# Mutating an antibody Fv against HPr

The target is the phosphocarrier protein HPr: MKSFDYVIKDPVGMHARPAAVLAKLVKESMTDVIITANGKSVDASQLMLVMGMGIKMGTKINVTIEGAKEEEAEEKLKEFFESRL

The starting Fv, with its heavy (H:) and light (L:) chains each numbered sequentially, is: VH: EVQLQESGPSLVKPSQTLSLTCSVTGDSKPPAKLSWIRKFPGNKLEYMGYILFYGGTYYHPSLKSRISITRDTSKNQYYLQLNSVTTEDTATYYCASGSGRVWGAGTTVTVSS VL: DIVLTQSPATLSVTPGDSVSLSCRASQSVFDDLHWYQQKSHESPRLLIKYASLSMSGIPSRFSGSGSGTDFTLSINSVETEDFGMYFCQQTNQKPFTFGGGTKLEIK

Modelled complex:
């Protein structure tokens, strides 16, 4: 299991476009990815659940990844957050 | 490889609480998500709920008033409690991880007087 | 709740036949549709995730297709070890639900 924290930098936060890209990335990784923020934890493959978390600029999130390819998924997820959020 | 094994009583009386344990072995890593699923006589599957690594839970709405999914991370064990059981709760109970990549062998529970 | 209707309920075939199993959702589940196999006295085995993504170690004769409401599991040249129950599951909306299953049996 891999885990990292990230502080959201995008002024709009986790809006529909990056949330949809995230959900697709998570599904294609074939790993379980859990996002924890604002006292809630959700399966990151679930676009509607991620949208409901209230993630905005400055929100600290935790990303937890589990699966056979969790190291590869962690690298791609870090790149996603750093480049898109 | 992660291995899951359910344990608990095979017979429970109506109105009692059904308590099952899922033991996780074969890998020192706890699962990010642990689910409970049951299969009724007649091959009907029901997704009962899950618990996430950080403690978030989901319960099937029809079970919400009487189900509890908990864990002990120090023992790498997960628990299902189902209160006020009836004969309709007779089923084979499974725990699963990795969003269905790994399943326990299942444990059959009969609810009967 | 989203209802998944699997058809046919029973499919009797000879080894070597190619078959298609149908799962229809009562409303769109996008690609959040998964396929399981369950043989007698075994636990369910995940074959296909997200409509079309094959799990590691699954024989290439299994493939999934579809999106939205209509989904298909295809088995190209059925082998004797393929006989058993097949279930679809959706995880798009809670409660997560399973189809009623298709029994694949020897003719």
């Amino acid at each position: 299991m891999k885990s990292f924290d990230y502080v959201i930098k995008d002024p709009v936060g986790m809006h529909a476009r990056p949330a949809a890209v995230l959900a697709k990335l998570v599904k294609e990784s074939m790993t379980d990815v859990i996002i924890t923020a604002n006292g809630k934890s959700v399966d990151a493959s679930q676009l509607m659940l991620v949208m409901g978390m209230g993630i905005k600029m400055g929100t600290k999130i935790n990303v937890t990844i589990e699966g056979a390819k969790e190291e590869e998924a962690e690298e791609k997820l870090k790149e996603f957050f750093e480049s898109r959020l | 490889e992660v291995q899951l094994q359910e344990s608990g009583p095979s017979l429970v009386k109506p109105s009692q609480t059904l308590s099952l344990t899922c033991s996780v072995t074969g890998d020192s890593k706890p699962p990010a998500k642990l689910s409970w699923i049951r299969k009724f006589p007649g091959n009907k599957l029901e997704y009962m709920g899950y618990i996430l690594f950080y403690g978030g839970t989901y319960y099937h709405p029809s079970l919400k008033s009487r189900i509890s999914i908990t864990r002990d991370t120090s023992k790498n064990q997960y628990y299902l409690q189902l209160n006020s059981v009836t004969t309709e709760d007779t089923a084979t109970y499974y725990c699963a991880s990795g969003s269905g990549r790994v399943w326990g062998a299942g444990t059959t529970v009969t609810v009967s007087s | 709740d989203i209802v998944l209707t699997q058809s046919p309920a029973t499919l009797s075939v000879t080894p070597g036949d190619s078959v298609s199993l149908s799962c229809r959702a009562s409303q769109s589940v996008f690609d959040d549709l998964h396929w399981y196999q369950q043989k007698s006295h075994e636990s369910p085995r995940l074959l296909i995730k997200y409509a079309s993504l094959s799990m590691s170690g699954i024989p290439s004769r299994f493939s999934g297709s579809g999106s939205g409401t209509d989904f298909t599991l295809s088995i190209n040249s059925v082998e004797t070890e393929d006989f058993g129950m097949y279930f679809c599951q959706q995880t798009n909306q809670k409660p997560f639900t399973f189809g009623g299953g298709t029994k694949l049996e020897i003719k």

Every structure here is predicted, and every outcome is inferred from those predictions rather than measured.

## 1. H:Y54→Q + H:G98→N + L:Y50→W

H:Y54 in CDR-H2 grazes HPr residues S3, T36, S41, N62 and T64. H:G98 in CDR-H3 skims target D32, and L:Y50 in CDR-L2 rests against target K27. The calculation disfavors this mutant relative to the incumbent, the best design so far, which here is the starting Fv.

The glutamine hydrogen-bonds to T64, the asparagine still only skims D32, and the tryptophan reaches S45 as well as K27. These added contacts do not explain the loss, and no single mutation can be blamed.

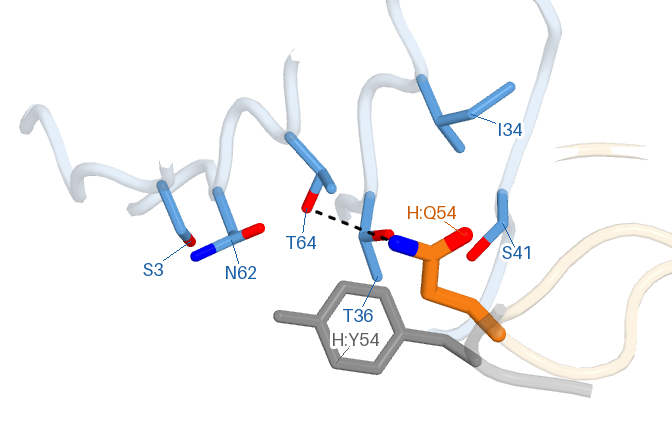
H:Y54→Q near S3, I34, T36, S41, N62 and T64, with the old side chain gray, the new one orange and target residues blue. The close-ups each come from a single predicted structure, whose polar contacts are dashed; the text follows the consensus of the predictions, so the two can differ.

## 2. H:G98→A

Here the glycine at the edge of HPr D32 is replaced alone. The mutant is disfavored.

No reliable pose emerges. Since alanine adds only a methyl group, the loop may need a backbone shape that glycine adopts most easily.

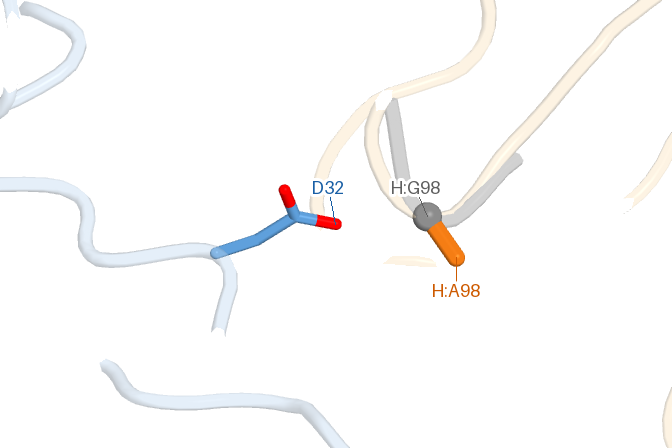
H:G98→A beside target D32.

## 3. H:P30→W + L:Y50→N + L:K94→L

H:P30 in CDR-H1 brushes HPr M1 and E66, L:Y50 lies against K27, and L:K94 in CDR-L3 just reaches target L49. The calculation is indifferent to the change, and the incumbent stays.

The tryptophan remains peripheral, the asparagine hydrogen-bonds to the K27 backbone, and the leucine meets Q46. H:Y54 gains a hydrogen bond to T64, but the L:D31 salt bridge to K27 and the L:T91 backbone bond to Q46 disappear. Gains and losses may cancel.

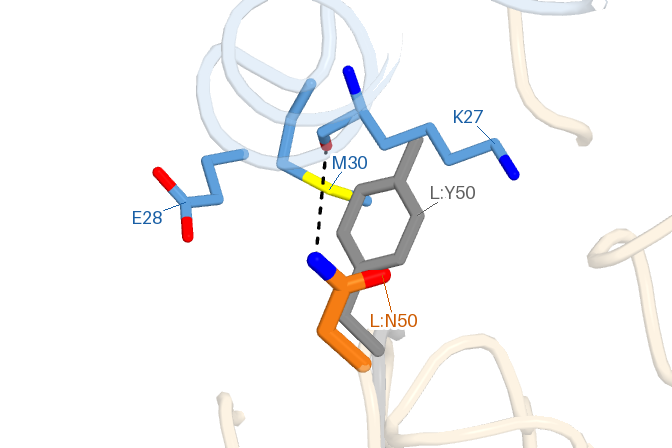
L:Y50→N near target K27, E28 and M30, with the old binder laid onto the new pose.

## 4. H:R101→K + L:L53→I

H:R101 in CDR-H3 forms a salt bridge with HPr D32, while L:L53 in CDR-L2 leans on M30. This pair is strongly disfavored.

The complex cannot be modelled with confidence. Lysine keeps the charge but lacks arginine's broad, hydrogen-bonding guanidinium group, and isoleucine branches closer to the backbone than leucine. Either difference could matter.

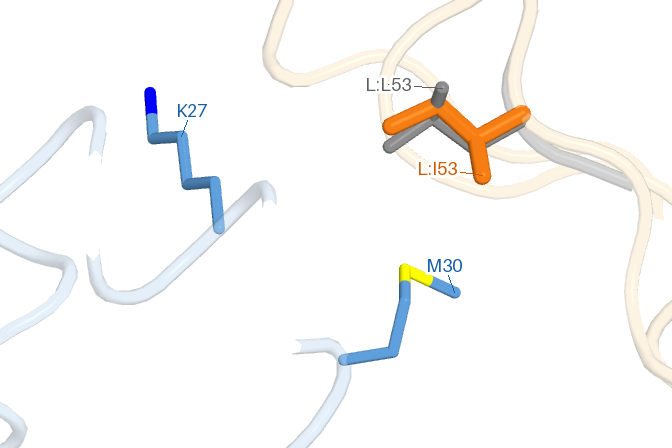
L:L53→I near target K27 and M30.

## 5. H:P30→T + H:F53→H + L:L53→M

H:P30 lies loosely by HPr M1 and E66, H:F53 in CDR-H2 packs against M1, and L:L53 covers M30. Favored by the calculation, this mutant becomes the incumbent, and all three mutations carry forward.

The threonine stays peripheral and the histidine retains M1, although H:A32 stops packing against E66. The methionine now spans E28 and M30. Its flexible, unbranched chain may suit this junction of helix and loop, but the credit belongs to the set.

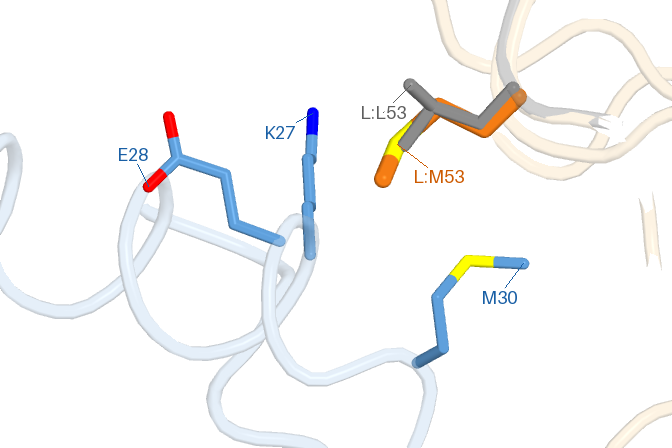
L:L53→M near target K27, E28 and M30.

## 6. H:A32→L + L:K49→L + L:M53→F

H:A32 in CDR-H1 hydrogen-bonds through its backbone to HPr E66. Framework residue L:K49 grazes M30, and L:M53 lies across E28 and M30. The calculation disfavors the combination.

H:L32 keeps the backbone bond and packs against D32, I34, T64 and E66, while the light-chain replacements touch the same partners as before. H:R101 gains a bond to the M30 backbone, and H:Y54 loses its packing on N62. Placing leucine against acidic groups may cost desolvation energy, though the mutations cannot be separated.

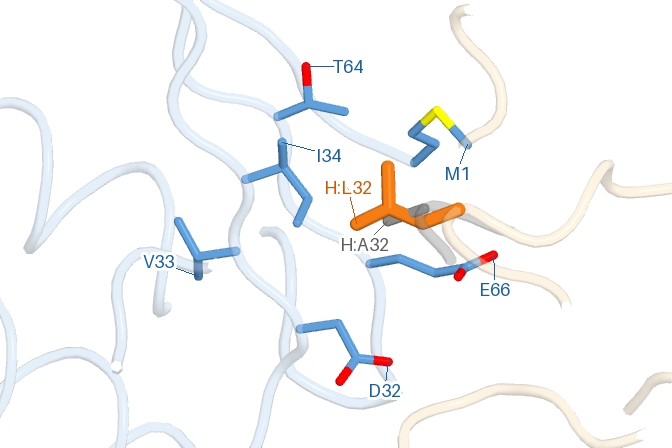
H:A32→L among target M1, D32, V33, I34, T64 and E66.

## 7. L:K49→Y

The framework lysine makes only glancing contact with HPr M30. Tyrosine in its place is disfavored.

The ring settles on M30, but L:M53 loses its own contact there, so one partner apparently displaces another. Removing a positive charge near an acidic part of HPr may also hurt, as it might have in the preceding mutant.

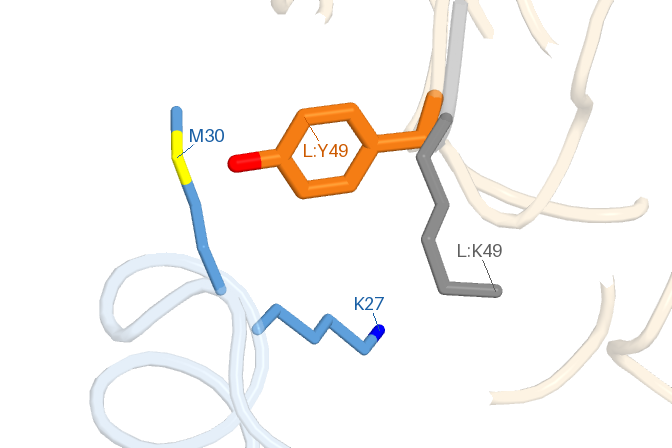
L:K49→Y near target K27 and M30.

## 8. H:G98→Y

In the incumbent, H:G98 makes a backbone hydrogen bond to HPr D32. The calculation disfavors the substitution.

The bond is lost, and the tyrosine merely brushes D32. With both a small and a large side chain faring poorly, backbone geometry is a likelier explanation than bulk alone.

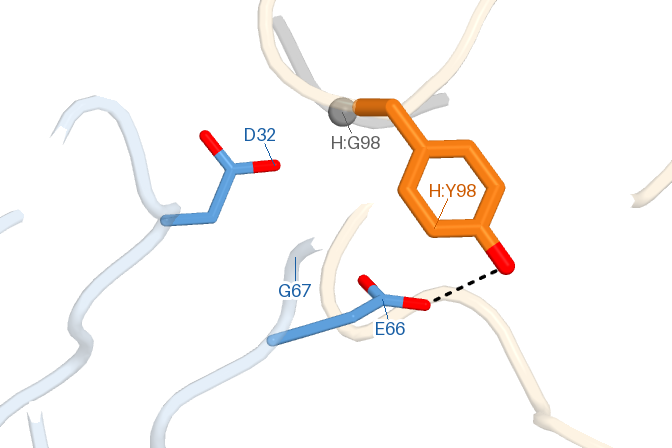
H:G98→Y near target D32, E66 and G67.

## 9. H:Y54→N

H:Y54 rests on N62, in a strand of HPr. This mutant is strongly favored and takes over as the incumbent.

The asparagine hydrogen-bonds to S41. New hydrogen bonds also join H:H53 to T64 and L:D32 to Q46, and H:A32 packs against E66 again. The H:K33 salt bridge to D43, the H:L52 contact with S41 and the L:T91 bond to Q46 are given up. A short amide probably fits this polar strand surface better than a bulky ring, letting the whole Fv reseat.

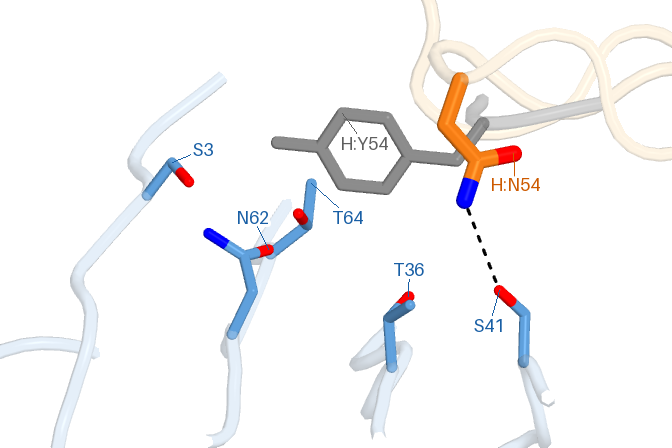
H:Y54→N near target S3, T36, S41, N62 and T64.

## 10. H:N54→T + L:Y50→L

H:N54 is bonded to HPr S41, and L:Y50 lies against K27. By a wide margin, the calculation disfavors this mutant.

Threonine keeps the S41 bond, leucine still touches K27, and the H:K33 bridge to D43 returns. However, L:D31 loses its salt bridge to K27, L:D32 its bond to Q46, and H:A32 its packing on E66. The L:D31 bridge also vanished in mutant 3, hinting that the tyrosine helps position K27, although neither mutant isolates it.

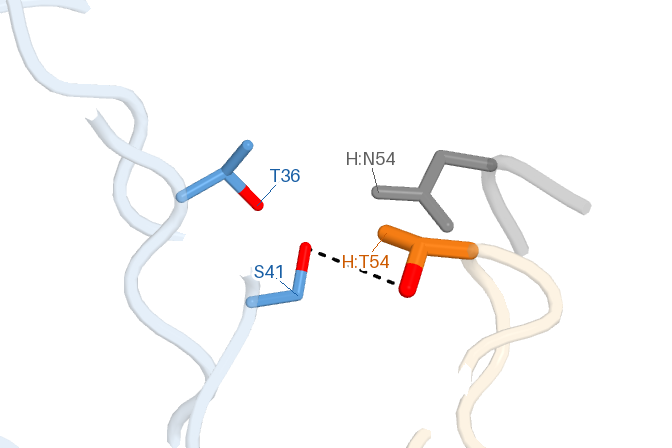
H:N54→T near target T36 and S41.

## 11. H:K29→T

H:K29 in CDR-H1 has no persistent contact with HPr in the incumbent. The mutant is neither favored nor disfavored, and is not kept.

Threonine finds no steady partner either, which fits a position that contributes little.

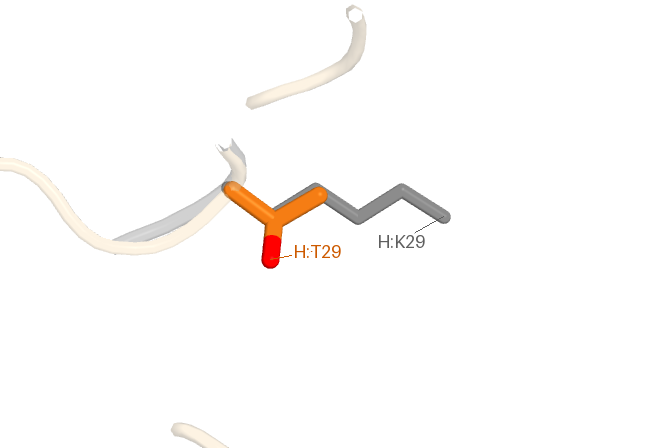
H:K29→T, with no target residue close enough to be drawn.

## 12. H:K29→T + H:S99→P

H:K29 is unengaged, whereas H:S99 in CDR-H3 hydrogen-bonds to HPr D32 through both backbone and side chain. The calculation rates the pair about level with the incumbent, which remains.

The threonine now bonds to the M1 backbone. Proline cannot donate hydrogen bonds, and instead packs against T31, D32, E66 and G67. That packing, or a stiffer loop, may compensate for the lost bonds.

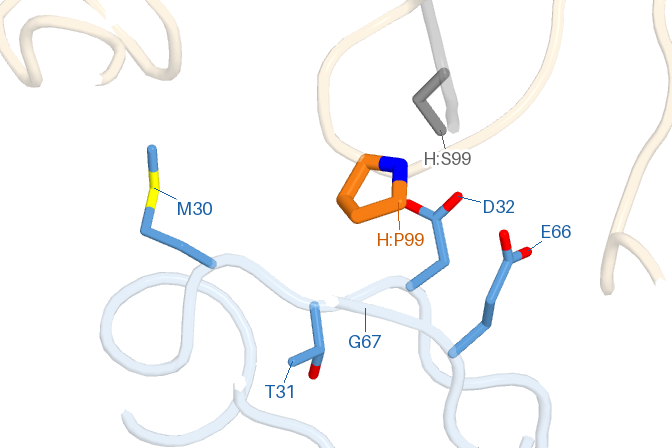
H:S99→P near target M30, T31, D32, E66 and G67, with the old binder laid onto the new pose.

## 13. H:K33→M + H:S99→P

H:K33 in CDR-H1, no longer paired with HPr D43, only grazes E66, and H:S99 is bonded to D32. The calculation favors this mutant, so both mutations enter the incumbent.

Methionine lightly touches I34, and proline lightly touches D32. Elsewhere H:E1 meets A68, H:S28 bonds to the M1 backbone and H:T30 packs against M1, while H:A32 loses its packing on E66. Exchanging an unpaired charge for a nonpolar chain near I34 may help. The neutral result of mutant 12 points toward the methionine, but it is never tested without the proline.

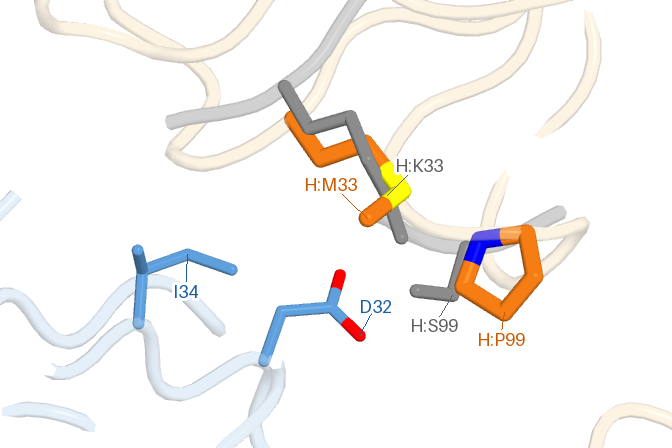
H:S99→P and H:K33→M near target D32 and I34.

## 14. H:G98→H + H:R101→H

H:G98 bonds through its backbone to HPr D32, and H:R101 forms salt bridges with D32 and E66. The double mutant is heavily disfavored.

The prediction yields no trustworthy pose. Histidine is shorter than arginine and mostly uncharged at neutral pH, so it is unlikely to bridge these carboxylates. Losing the glycine probably adds to the damage.

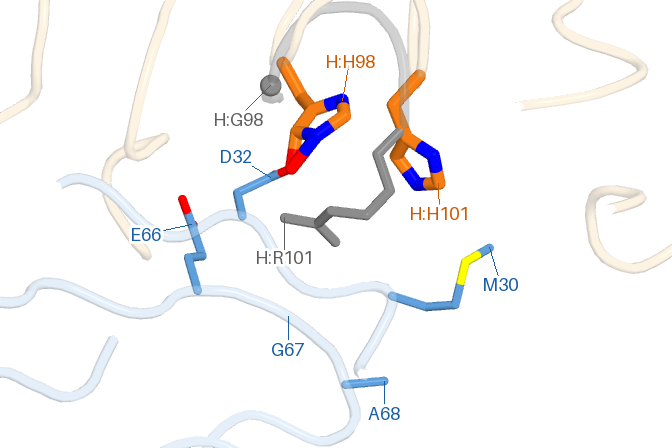
H:R101→H and H:G98→H near target M30, D32, E66, G67 and A68.

## 15. L:V29→I + L:K94→R

Neither L:V29 in CDR-L1 nor L:K94 in CDR-L3 is in steady contact with HPr. The calculation shows no real preference, leaving the incumbent in place.

Both replacements are conservative and remain clear of the target, which probably explains why so little changes.

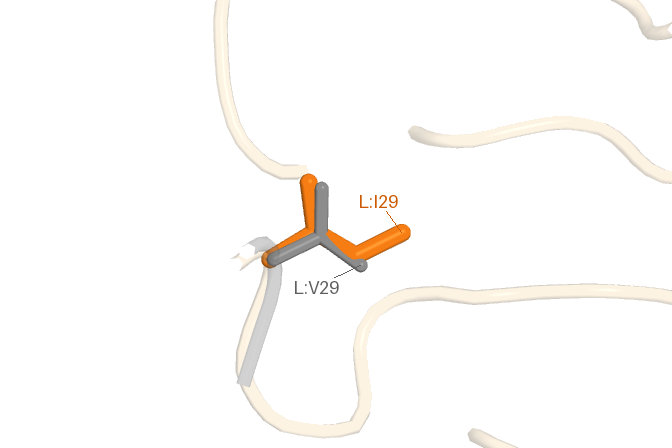
L:V29→I, with no target residue close enough to be drawn.

## 16. H:N54→Y

The starting tyrosine is put back in place of the asparagine that bonds to HPr S41. This reversion is disfavored.

Tyrosine hydrogen-bonds to S3 and N62 and packs against N62, but H:H53 loses its contact with I34 and both its packing and its bond at T64. The ring seems to gain its contacts at its neighbor's expense, in agreement with mutant 9.

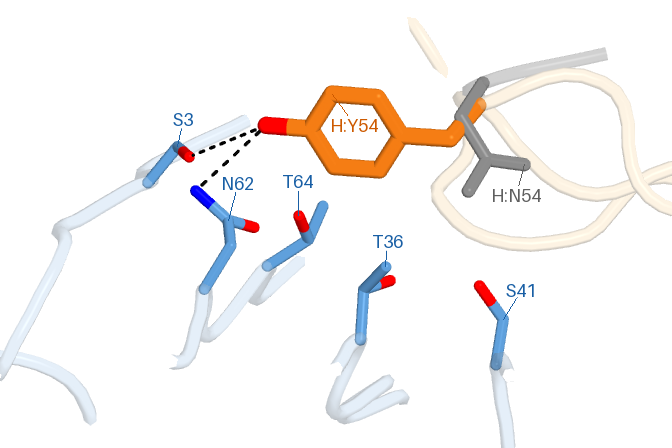
H:N54→Y near target S3, T36, S41, N62 and T64.

## The resulting Fv

The best design is mutant 13, which carries H:P30→T + H:K33→M + H:F53→H + H:Y54→N + H:S99→P + L:L53→M. The calculation strongly favors it over the start and models its interface with confidence.

Its sequence is: VH: EVQLQESGPSLVKPSQTLSLTCSVTGDSKTPAMLSWIRKFPGNKLEYMGYILHNGGTYYHPSLKSRISITRDTSKNQYYLQLNSVTTEDTATYYCASGPGRVWGAGTTVTVSS VL: DIVLTQSPATLSVTPGDSVSLSCRASQSVFDDLHWYQQKSHESPRLLIKYASMSMSGIPSRFSGSGSGTDFTLSINSVETEDFGMYFCQQTNQKPFTFGGGTKLEIK

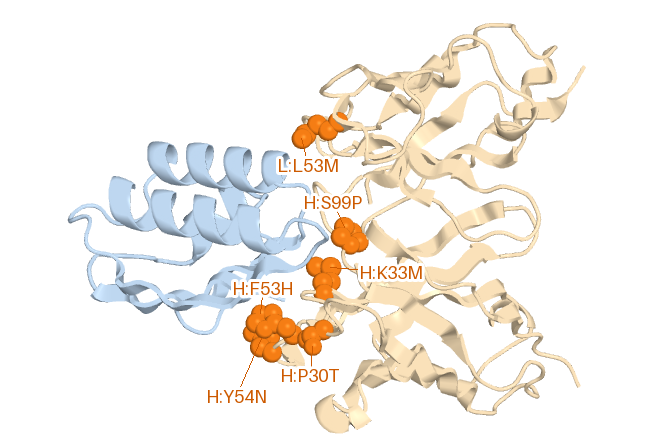
The whole final complex, with HPr pale blue, the Fv pale orange and side chains that differ from the start as orange spheres.

## What HPr asks of a binder

At the target's acidic D32 and E66, the predictions favor arginine at H:101 to bridge both, glycine at H:98 for its backbone bond to D32, and lysine at L:49 as a further partner for D32.

On the strand surface, they favor a short amide at H:54 to bond with S41. It accompanies histidine at H:53, which bonds to T64 and packs against M1 and I34, and leucine at H:52, also on I34. Methionine at H:33 with proline at H:99 is favored as a pair.

Around the target's helix, the preferred designs offer K27 the carboxylates of L:D31 and L:D32 and the ring of L:Y50, while methionines at L:53 and L:55 cover M30.

The predictions argue against any side chain at H:98 and against tyrosine at H:54 or L:49, where a ring gains contacts while a neighbor loses them. Replacing H:R101 also looks risky, although it is only tested alongside other mutations.